# Fitting a minibinder to a Motilimonas BLUF domain

How can one small protein cover greasy side chains while also satisfying the charges and exposed backbone around them? That is the problem posed by this site on a BLUF domain-containing protein from Motilimonas, approached here by two helices of an 89-residue minibinder. All structures and binding effects are computational predictions, with no experimental measurement behind them.

Target sequence: MNLYRIVYASTLSESFNSQDIEHILASSRRNNKKQDVSGMLLFSHRYFLQCLEGSRDNINQTYQRILSDERHCRVTIVSYENVTQREFCAWSMGYVPESHLTRELLFKFSASATFDPYTLSNVSALALLKSLHGTVI

Starting binder: NEEEEDEDETEEDREKRRAINEILKKIWAFIKQTYERIEEAGGGVSEEEEELFEWIIRIYDKMFIALMRKDFDKAFRLHEELIERLAAQ

This is the structural model for those sequences.
């Protein structure tokens, strides 16, 4: 079995803007489809929380591109694990906009009602992403 | 590049996409500045200000989604709604 899931957090670069989001979604959807990678991107005005699922080789290759991307910094692995099934298989890259991160939802999964993915446990980060499954674009 | 632009888009559509992107960049900058201002002030805005800010974020998200779906007319209508609401303040 060679199915893996990585969850990582990162901080948007100072110059990050809305067009960068459009470019990231377009390129990641194209590349992920080619490599049978599925995933989900949770976005705020300051942070990403992203999940990717696929083969070990394809996940590592994709993560190397993520690390070199100047549109964000402080890329931090929240979890990396061998899994038995995909949780986000419907999307090459699902997108959840910031307005879907309600204070009530954030309070359910973190010690505060603010979105700071660096403070989420690996279990809570995955649970948050799964709870947003029905809101993905 | 977004070089791999959708071959089905006309030059008129590309112009609309550029216009919407410029608008979205401005709204993005406003949202970012507002969050930074609130953080610097230690939080604490009126319920009316908070409701308006949350509504602006929702309009931004709807405009971005409309852009991604190539529904430029909807994106422009949403921008008009934003302008009208802000003018009423």
């Amino acid at each position: 079995m060679n199915l893996y899931r990585i969850v990582y957090a990162s901080t948007l670069s100072e110059s990050f803007n809305s067009q960068d989001i459009e470019h990231i979604l377009a390129s990641s959807r194209r590349n992920n489809k080619k490599q049978d990678v599925s995933g989900m991107l949770l976005f705020s005005h300051r942070y990403f929380l992203q999940c990717l699922e696929g083969s070990r080789d394809n996940i590592n290759q994709t993560y190397q591109r993520i690390l070199s991307d100047e549109r964000h910094c402080r890329v931090t692995i929240v979890s990396y694990e061998n899994v038995t099934q995909r949780e986000f298989c419907a999307w090459s890259m699902g997108y959840v906009p910031e307005s879907h991160l309600t204070r009530e939802l954030l309070f359910k999964f973190s010690a505060s009602a603010t979105f700071d993915p660096y403070t989420l446990s690996n279990v809570s980060a995955l649970a948050l992403l799964k709870s947003l499954h029905g809101t993905v674009i | 590049n977004e070089e791999e632009e959708d071959e089905d888009e006309t030059e008129e559509d590309r112009e609309k996409r550029r216009a919407i992107n410029e608008i979205l960049k401005k709204i993005w900058a406003f949202i970012k500045q507002t969050y930074e201002r609130i953080e610097e002030a230690g939080g604490g805005v009126s319920e009316e200000e908070e409701e308006l800010f949350e509504w602006i974020i929702r309009i931004y998200d709807k405009m971005f989604i409309a852009l991604m779906r190539k529904d430029f007319d909807k994106a422009f209508r949403l921008h008009e709604e934003l302008i009208e609401r802000l003018a009423a303040q």

Substitutions always refer to the binder. Each trial is built on, and compared with, the best design so far, which is initially the starting binder.

## Trial 1

Problem: Classify p.Ile57Asp/p.Phe64Tyr as affinity-enhancing, affinity-reducing or neutral in prediction.

Solution: Predicted to be strongly affinity-reducing, so the pair is dropped. In the binder's second helix, Ile57 originally rests against target Ser99, and Phe64 against Ile21, Glu22, Leu25 and Tyr95. The variant cannot be placed reliably on the target. Burying a new charge or hydroxyl may be costly, but neither substitution can be singled out.

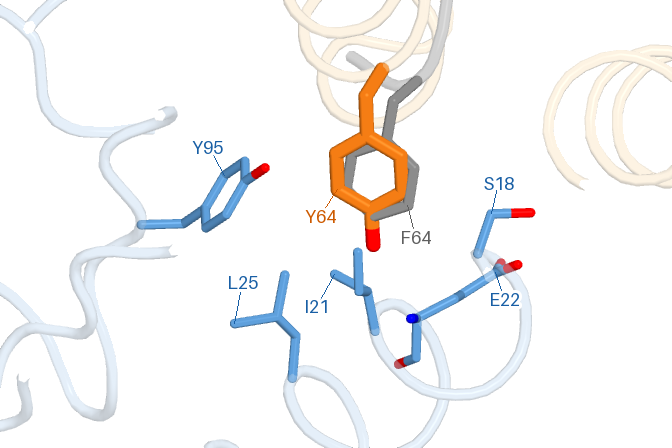
p.Phe64Tyr near target Ile21, Glu22, Leu25 and Tyr95, with the old side chain gray, the new one orange and target residues blue. Only one of the repeated predictions is pictured each time, with dashes for its possible hydrogen bonds; the description keeps to bonds found in a majority of the models.

## Trial 2

Problem: Say whether p.Glu4Leu raises predicted binding.

Solution: It doesn't; modelled binding is flat. Binder Glu4, in the N-terminal loop, has no lasting partner, whereas leucine leans on target Glu22. A contact from a probably mobile tail may be worth little. Glu4 stays.

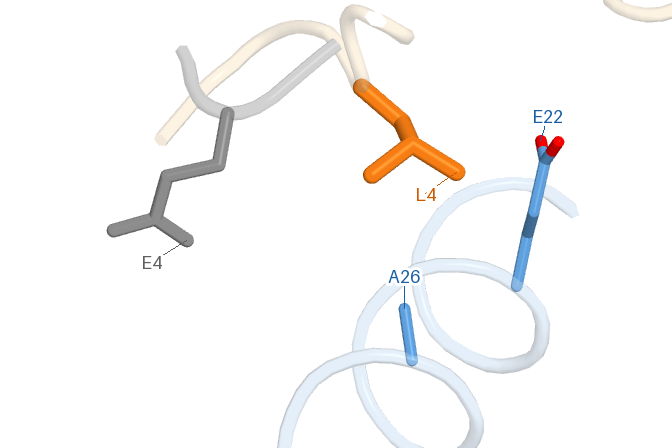
p.Glu4Leu near target Glu22 and Ala26, with the old binder overlaid on the new pose.

## Trial 3

Problem: Estimate whether p.Lys32Pro/p.Arg69Glu improves, impairs or maintains binding.

Solution: It is predicted to impair binding and is discarded. Binder Lys32, in the first helix, forms a salt bridge and a backbone hydrogen bond with target Glu14; proline keeps neither. Position 69 gives up a faint touch on target Ile137, and binder Lys25 loses its backbone hydrogen bond with target Ser18. Proline may distort the helix, though its effect is not isolated.

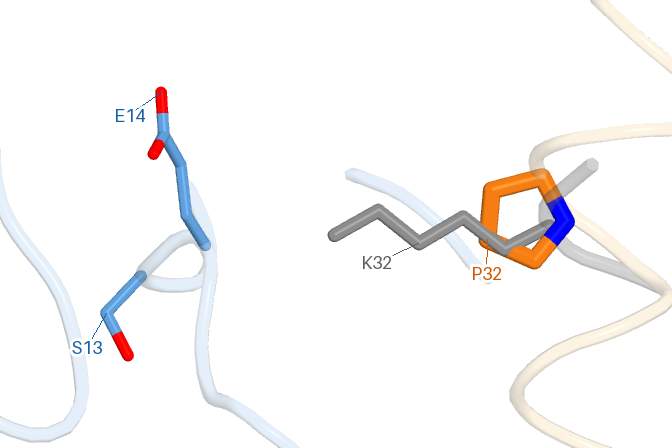
p.Lys32Pro beside target Ser13 and Glu14.

## Trial 4

Problem: For p.Tyr35Arg/p.Ile57Val, indicate the direction of any predicted change in binding.

Solution: No directional change is predicted. Binder Tyr35, in the first helix, packs against target His45 and hydrogen-bonds to Glu98; arginine replaces these contacts with a Glu98 salt bridge, perhaps an even trade. The smaller Val57 still reaches target Ser99. Neither substitution is kept.

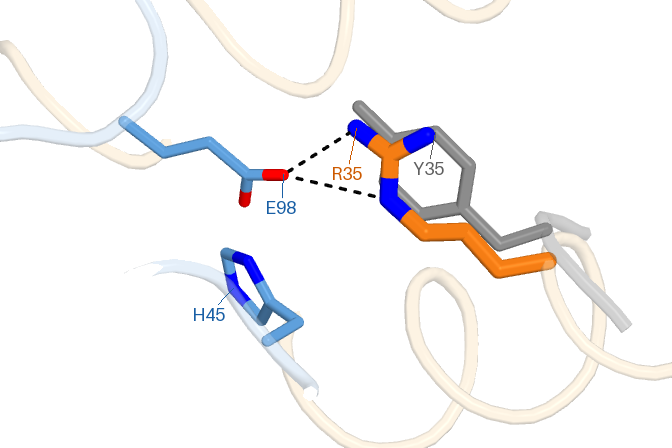
p.Tyr35Arg beside target His45 and Glu98.

## Trial 5

Problem: Classify the expected effect of p.Glu4Asp on affinity.

Solution: Neutral in the model. The shorter acid keeps the loop's charge and, like glutamate, finds no regular partner on the target. Glu4 remains.

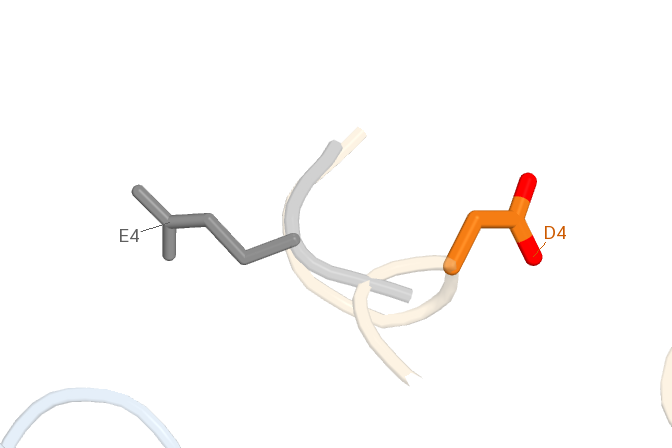
p.Glu4Asp, with the old binder overlaid on the new pose and no target residue near enough to draw.

## Trial 6

Problem: Say whether p.Lys32Arg raises predicted binding.

Solution: It does, and this becomes the best design so far. Binder position 32 exchanges lysine's bonds with target Glu14 for hydrogen bonds to the backbone of Ser13 and His45. Arginine's broad guanidinium group donates in several directions, which plausibly lets it link these two target loops.

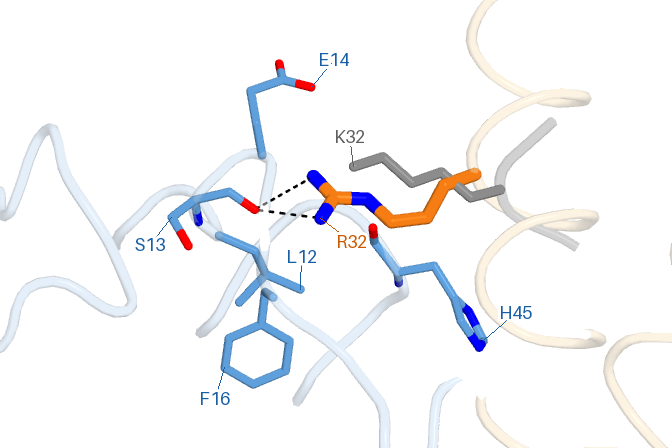
p.Lys32Arg among target Leu12, Ser13, Glu14, Phe16 and His45.

## Trial 7

Problem: Estimate whether p.Trp28Phe/p.Tyr60Phe improves, impairs or maintains binding.

Solution: The prediction is that it improves binding, and both substitutions carry forward. Binder Trp28, in the first helix, lies against target Leu12, Phe16, Asn17, Ile21, Phe43 and His45. Phenylalanine gives up Leu12, Ile21 and a hydrogen bond to the Phe16 backbone, but adds Ser18. In the binder's second helix, position 60 keeps target Ser18 and here loses His45.

The lost contacts do not explain the gain. Smaller, wholly nonpolar rings may be easier to bury, but the credit belongs to the pair.

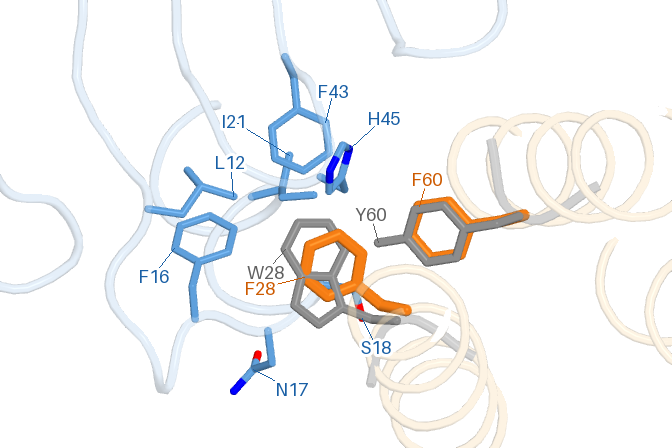
p.Trp28Phe/p.Tyr60Phe among target Phe16, Asn17, Ser18, Ile21, Phe43 and His45.

## Trial 8

Problem: Which way, if any, does p.Arg58Lys move computed binding?

Solution: Neither way in the model, so Arg58 stays. Both positive side chains merely graze target Ser99 from the second helix. Binder Glu50 loses a salt bridge with target Arg103, and binder Ile57 leaves Ser99, at no apparent cost.

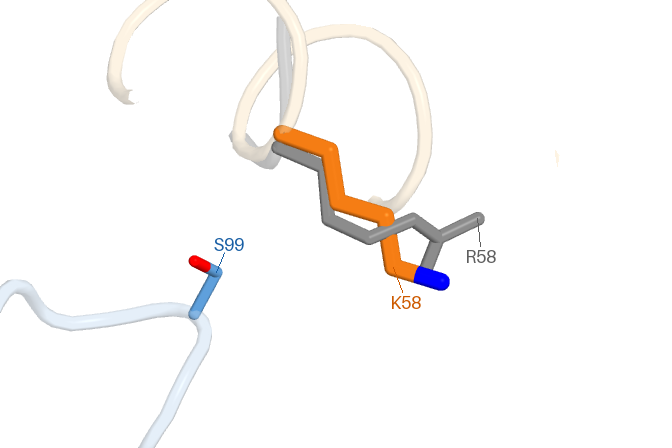
p.Arg58Lys beside target Ser99.

## Trial 9

Problem: Classify the expected effect of p.Tyr35His/p.Arg58Leu on affinity.

Solution: Predicted to be neutral, and not retained. The shorter binder His35 loses tyrosine's hydrogen bond to target Glu98 and only brushes His45. Meanwhile, binder Leu58 settles against target Ser99, and binder Ile31 against His45. The new packing may offset the losses.

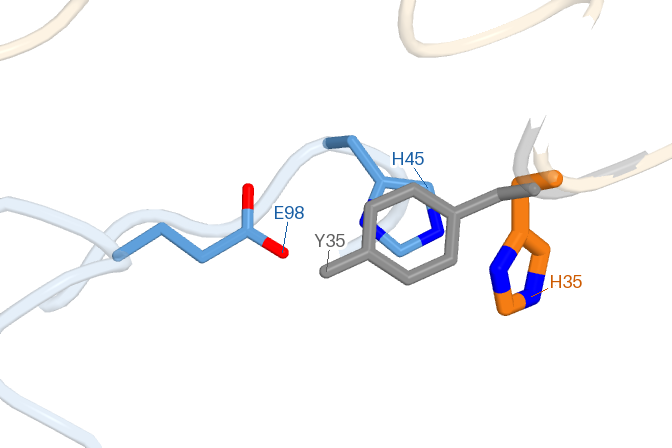
p.Tyr35His near target His45 and Glu98.

## Trial 10

Problem: Say whether p.Arg32Thr raises predicted binding.

Solution: It doesn't; it lowers modelled binding sharply. Binder Arg32 here hydrogen-bonds to the backbone of target Ser13, Phe16 and His45, while threonine scarcely reaches His45. Threonine is short, and its branching near the backbone suits helices poorly, which may compound the lost bonds. Arg32 stays.

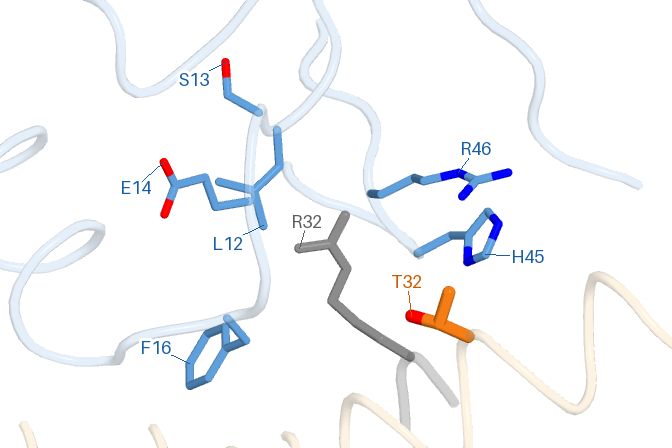
p.Arg32Thr near target Ser13, Phe16 and His45.

## Trial 11

Problem: Estimate whether p.Asn21Arg improves, impairs or maintains binding.

Solution: It is expected to improve binding, giving a new best design so far. Binder Asn21, in the first helix, rests on target Gln19. Arginine keeps that contact and extends to Glu22, packing against it and forming a salt bridge. Reach and complementary charge probably account for the gain, although binder Ile57 slips off target Ser99.

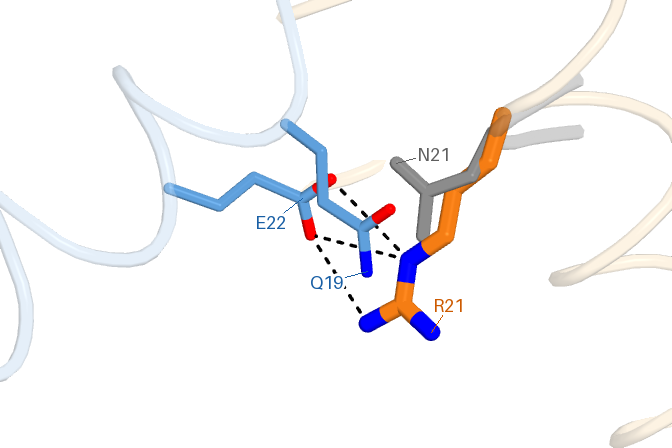
p.Asn21Arg beside target Gln19 and Glu22.

## Trial 12

Problem: For p.Leu24Phe/p.Lys25Leu, indicate the direction of any predicted change in binding.

Solution: Downward: computed binding deteriorates, and the pair is dropped. Binder position 24 only skims target Ser18 with either side chain. Binder Leu25 keeps lysine's packing on target Asn17 and the backbone hydrogen bond with Ser18, but loses both packing and hydrogen bonding with Gln19. Binder Phe28 gains target Ile21. Losing a polar partner for Gln19 is a plausible cause, though the bulkier Phe24 could also contribute.

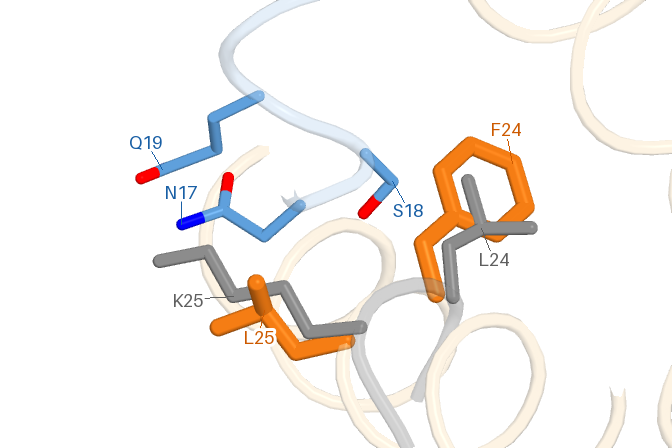
p.Leu24Phe/p.Lys25Leu beside target Asn17, Ser18 and Gln19.

## Trial 13

Problem: Classify the expected effect of p.Tyr35Arg alone on affinity.

Solution: Neutral in prediction. Binder Tyr35 now lies against target His45 and Arg46 while hydrogen-bonding to Glu98. Arginine again trades ring packing for a Glu98 salt bridge, showing that a new charge pair need not pay. Tyr35 stays.

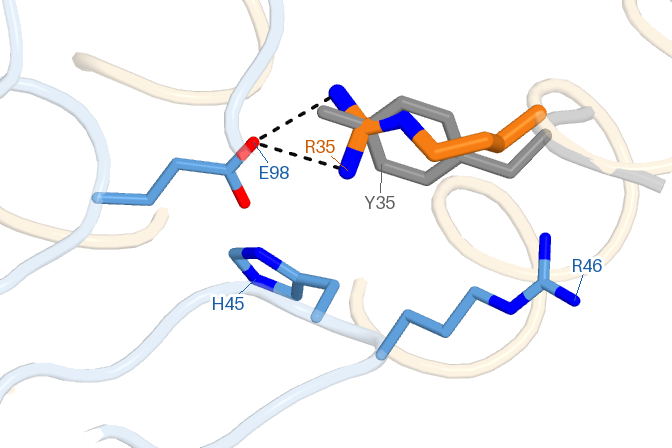
p.Tyr35Arg among target His45, Arg46 and Glu98.

## Trial 14

Problem: Say whether p.Tyr35Glu/p.Phe64Leu raises predicted binding.

Solution: It doesn't; computed binding stays level, and neither is kept. Binder Glu35 retains target His45 and forms a salt bridge with Arg46, but loses Glu98. Binder Leu64 holds target Ile21 while giving up Glu22 and Tyr95. Neighbors may compensate: binder Phe60 gains target Ile21, and binder Asp61 hydrogen-bonds to the backbone of target Glu98.

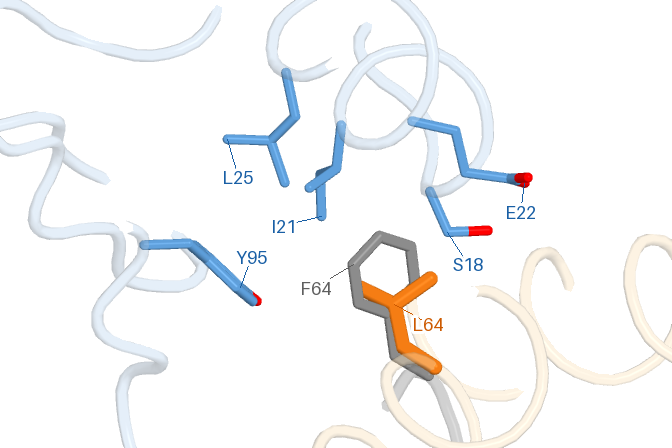
p.Phe64Leu near target Ile21, Glu22, Leu25 and Tyr95.

## Trial 15

Problem: Estimate whether p.Tyr35His/p.Arg69Asn improves, impairs or maintains binding.

Solution: It likely maintains binding, by prediction, and is set aside. Binder His35 this time preserves the hydrogen bond to target Glu98, though not the packing on His45 and Arg46. Binder Asn69 loses arginine's marginal contact with target Ile137, while binder Ile57 regains target Ser99. Neither substituted side chain appears essential.

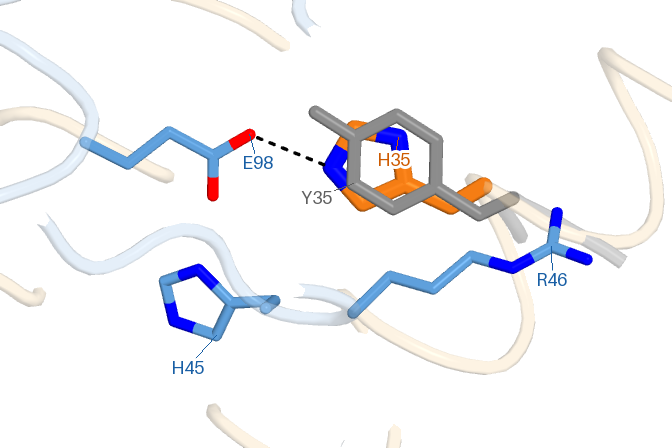
p.Tyr35His among target His45, Arg46 and Glu98.

## Trial 16

Problem: Which way, if any, does p.Tyr35Glu alone move computed binding?

Solution: No shift is predicted, so Tyr35 remains. Glutamate packs against target His45 and Arg46 without tyrosine's bond to Glu98, and binder Arg21 loses its packing on target Gln19. Position 35 faces both an acid and a base, which may explain why it accepts either charge.

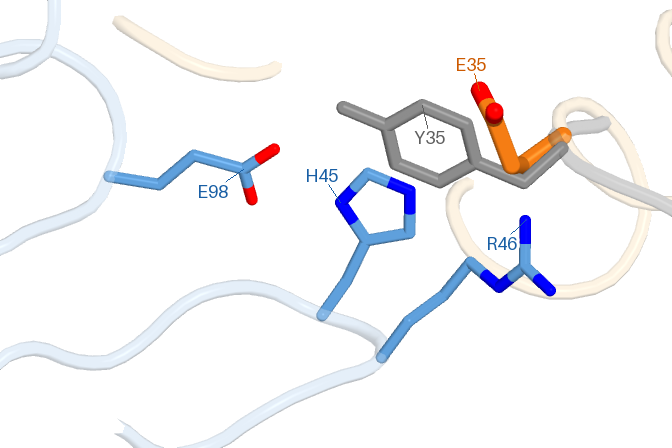
p.Tyr35Glu among target His45, Arg46 and Glu98.

## Trial 17

Problem: Classify the expected effect of p.Glu39Tyr on affinity.

Solution: Modelled as neutral, and not adopted. Binder Glu39, in the first helix, forms a salt bridge with target Arg46; tyrosine finds no stable contact. Binder Tyr35 also loses its hydrogen bond to target Glu98. These polar pairs may add little because water competes for them.

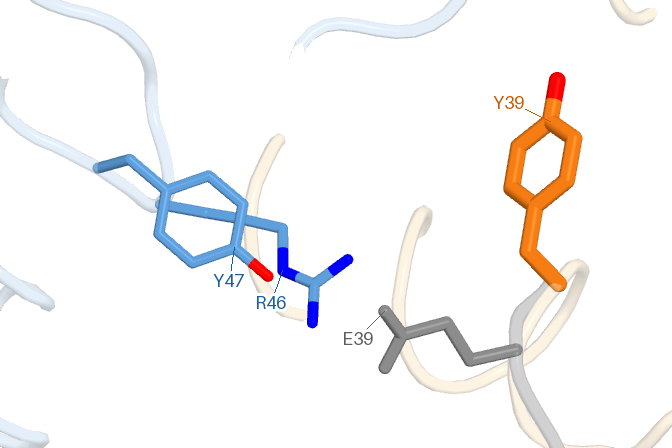
p.Glu39Tyr near target Arg46 and Tyr47.

## Trial 18

Problem: Say whether p.Arg32His raises predicted binding.

Solution: It doesn't; expected binding is about the same, and Arg32 stays. Histidine loses arginine's hydrogen bonds to the backbone of target Leu12, Ser13 and His45, making only slight contact with His45. Threonine suffers similar losses in trial 10 yet fares far worse, so contacts alone cannot explain the difference. Side-chain shape, or the Arg21 now present in the binder, might matter.

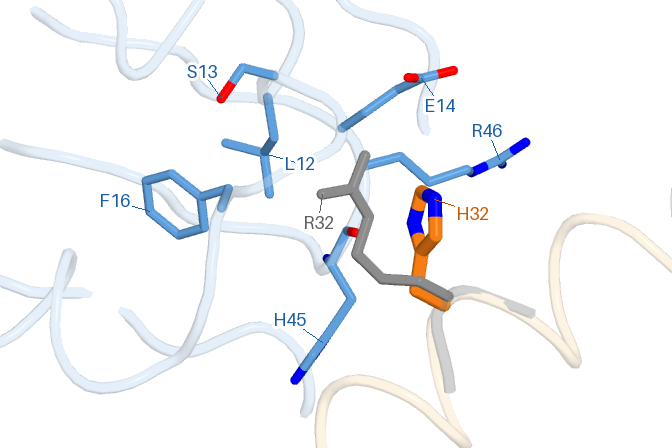
p.Arg32His near target Leu12, Ser13 and His45.

## What the target wants

The best design overall comes from trial 11 and carries p.Asn21Arg/p.Trp28Phe/p.Lys32Arg/p.Tyr60Phe. Its predicted binding is far better than the starting binder's, and its interface is modelled with confidence.

Final binder: NEEEEDEDETEEDREKRRAIREILKKIFAFIRQTYERIEEAGGGVSEEEEELFEWIIRIFDKMFIALMRKDFDKAFRLHEELIERLAAQ

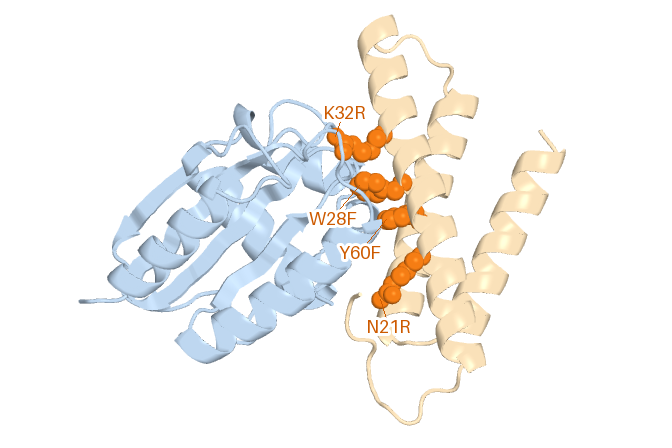
The final complex, with the target pale blue, the binder pale orange and side chains that differ from the start shown as orange spheres.

The predictions favor a nonpolar center. Binder Phe28 covers target Phe16, Phe43 and His45, and binder Phe60 meets Ser18 and His45; their benefit is seen only as a pair. Binder Phe64 covers target Ile21 and Tyr95, with leucine apparently tolerated there. Binder Asp61 hydrogen-bonds to target Ser99, while binder Ile65 and Met68 pack on Ile137 and Tyr95 respectively, but these three are untested.

Around that center, the predictions favor long hydrogen-bond donors: binder Arg21 for target Glu22, binder Lys25 for Gln19, and binder Arg32 for the loop backbone around Ser13 and His45, although histidine can stand in at 32. Binder positions 4, 35, 39 and 58 accept other side chains without gain.

The predictions argue against threonine at binder position 32. They also disfavor p.Lys32Pro/p.Arg69Glu, p.Leu24Phe/p.Lys25Leu and especially p.Ile57Asp/p.Phe64Tyr, which suggests avoiding proline within the helix, greasy residues facing the polar rim, and polar groups at the packed positions of the second helix.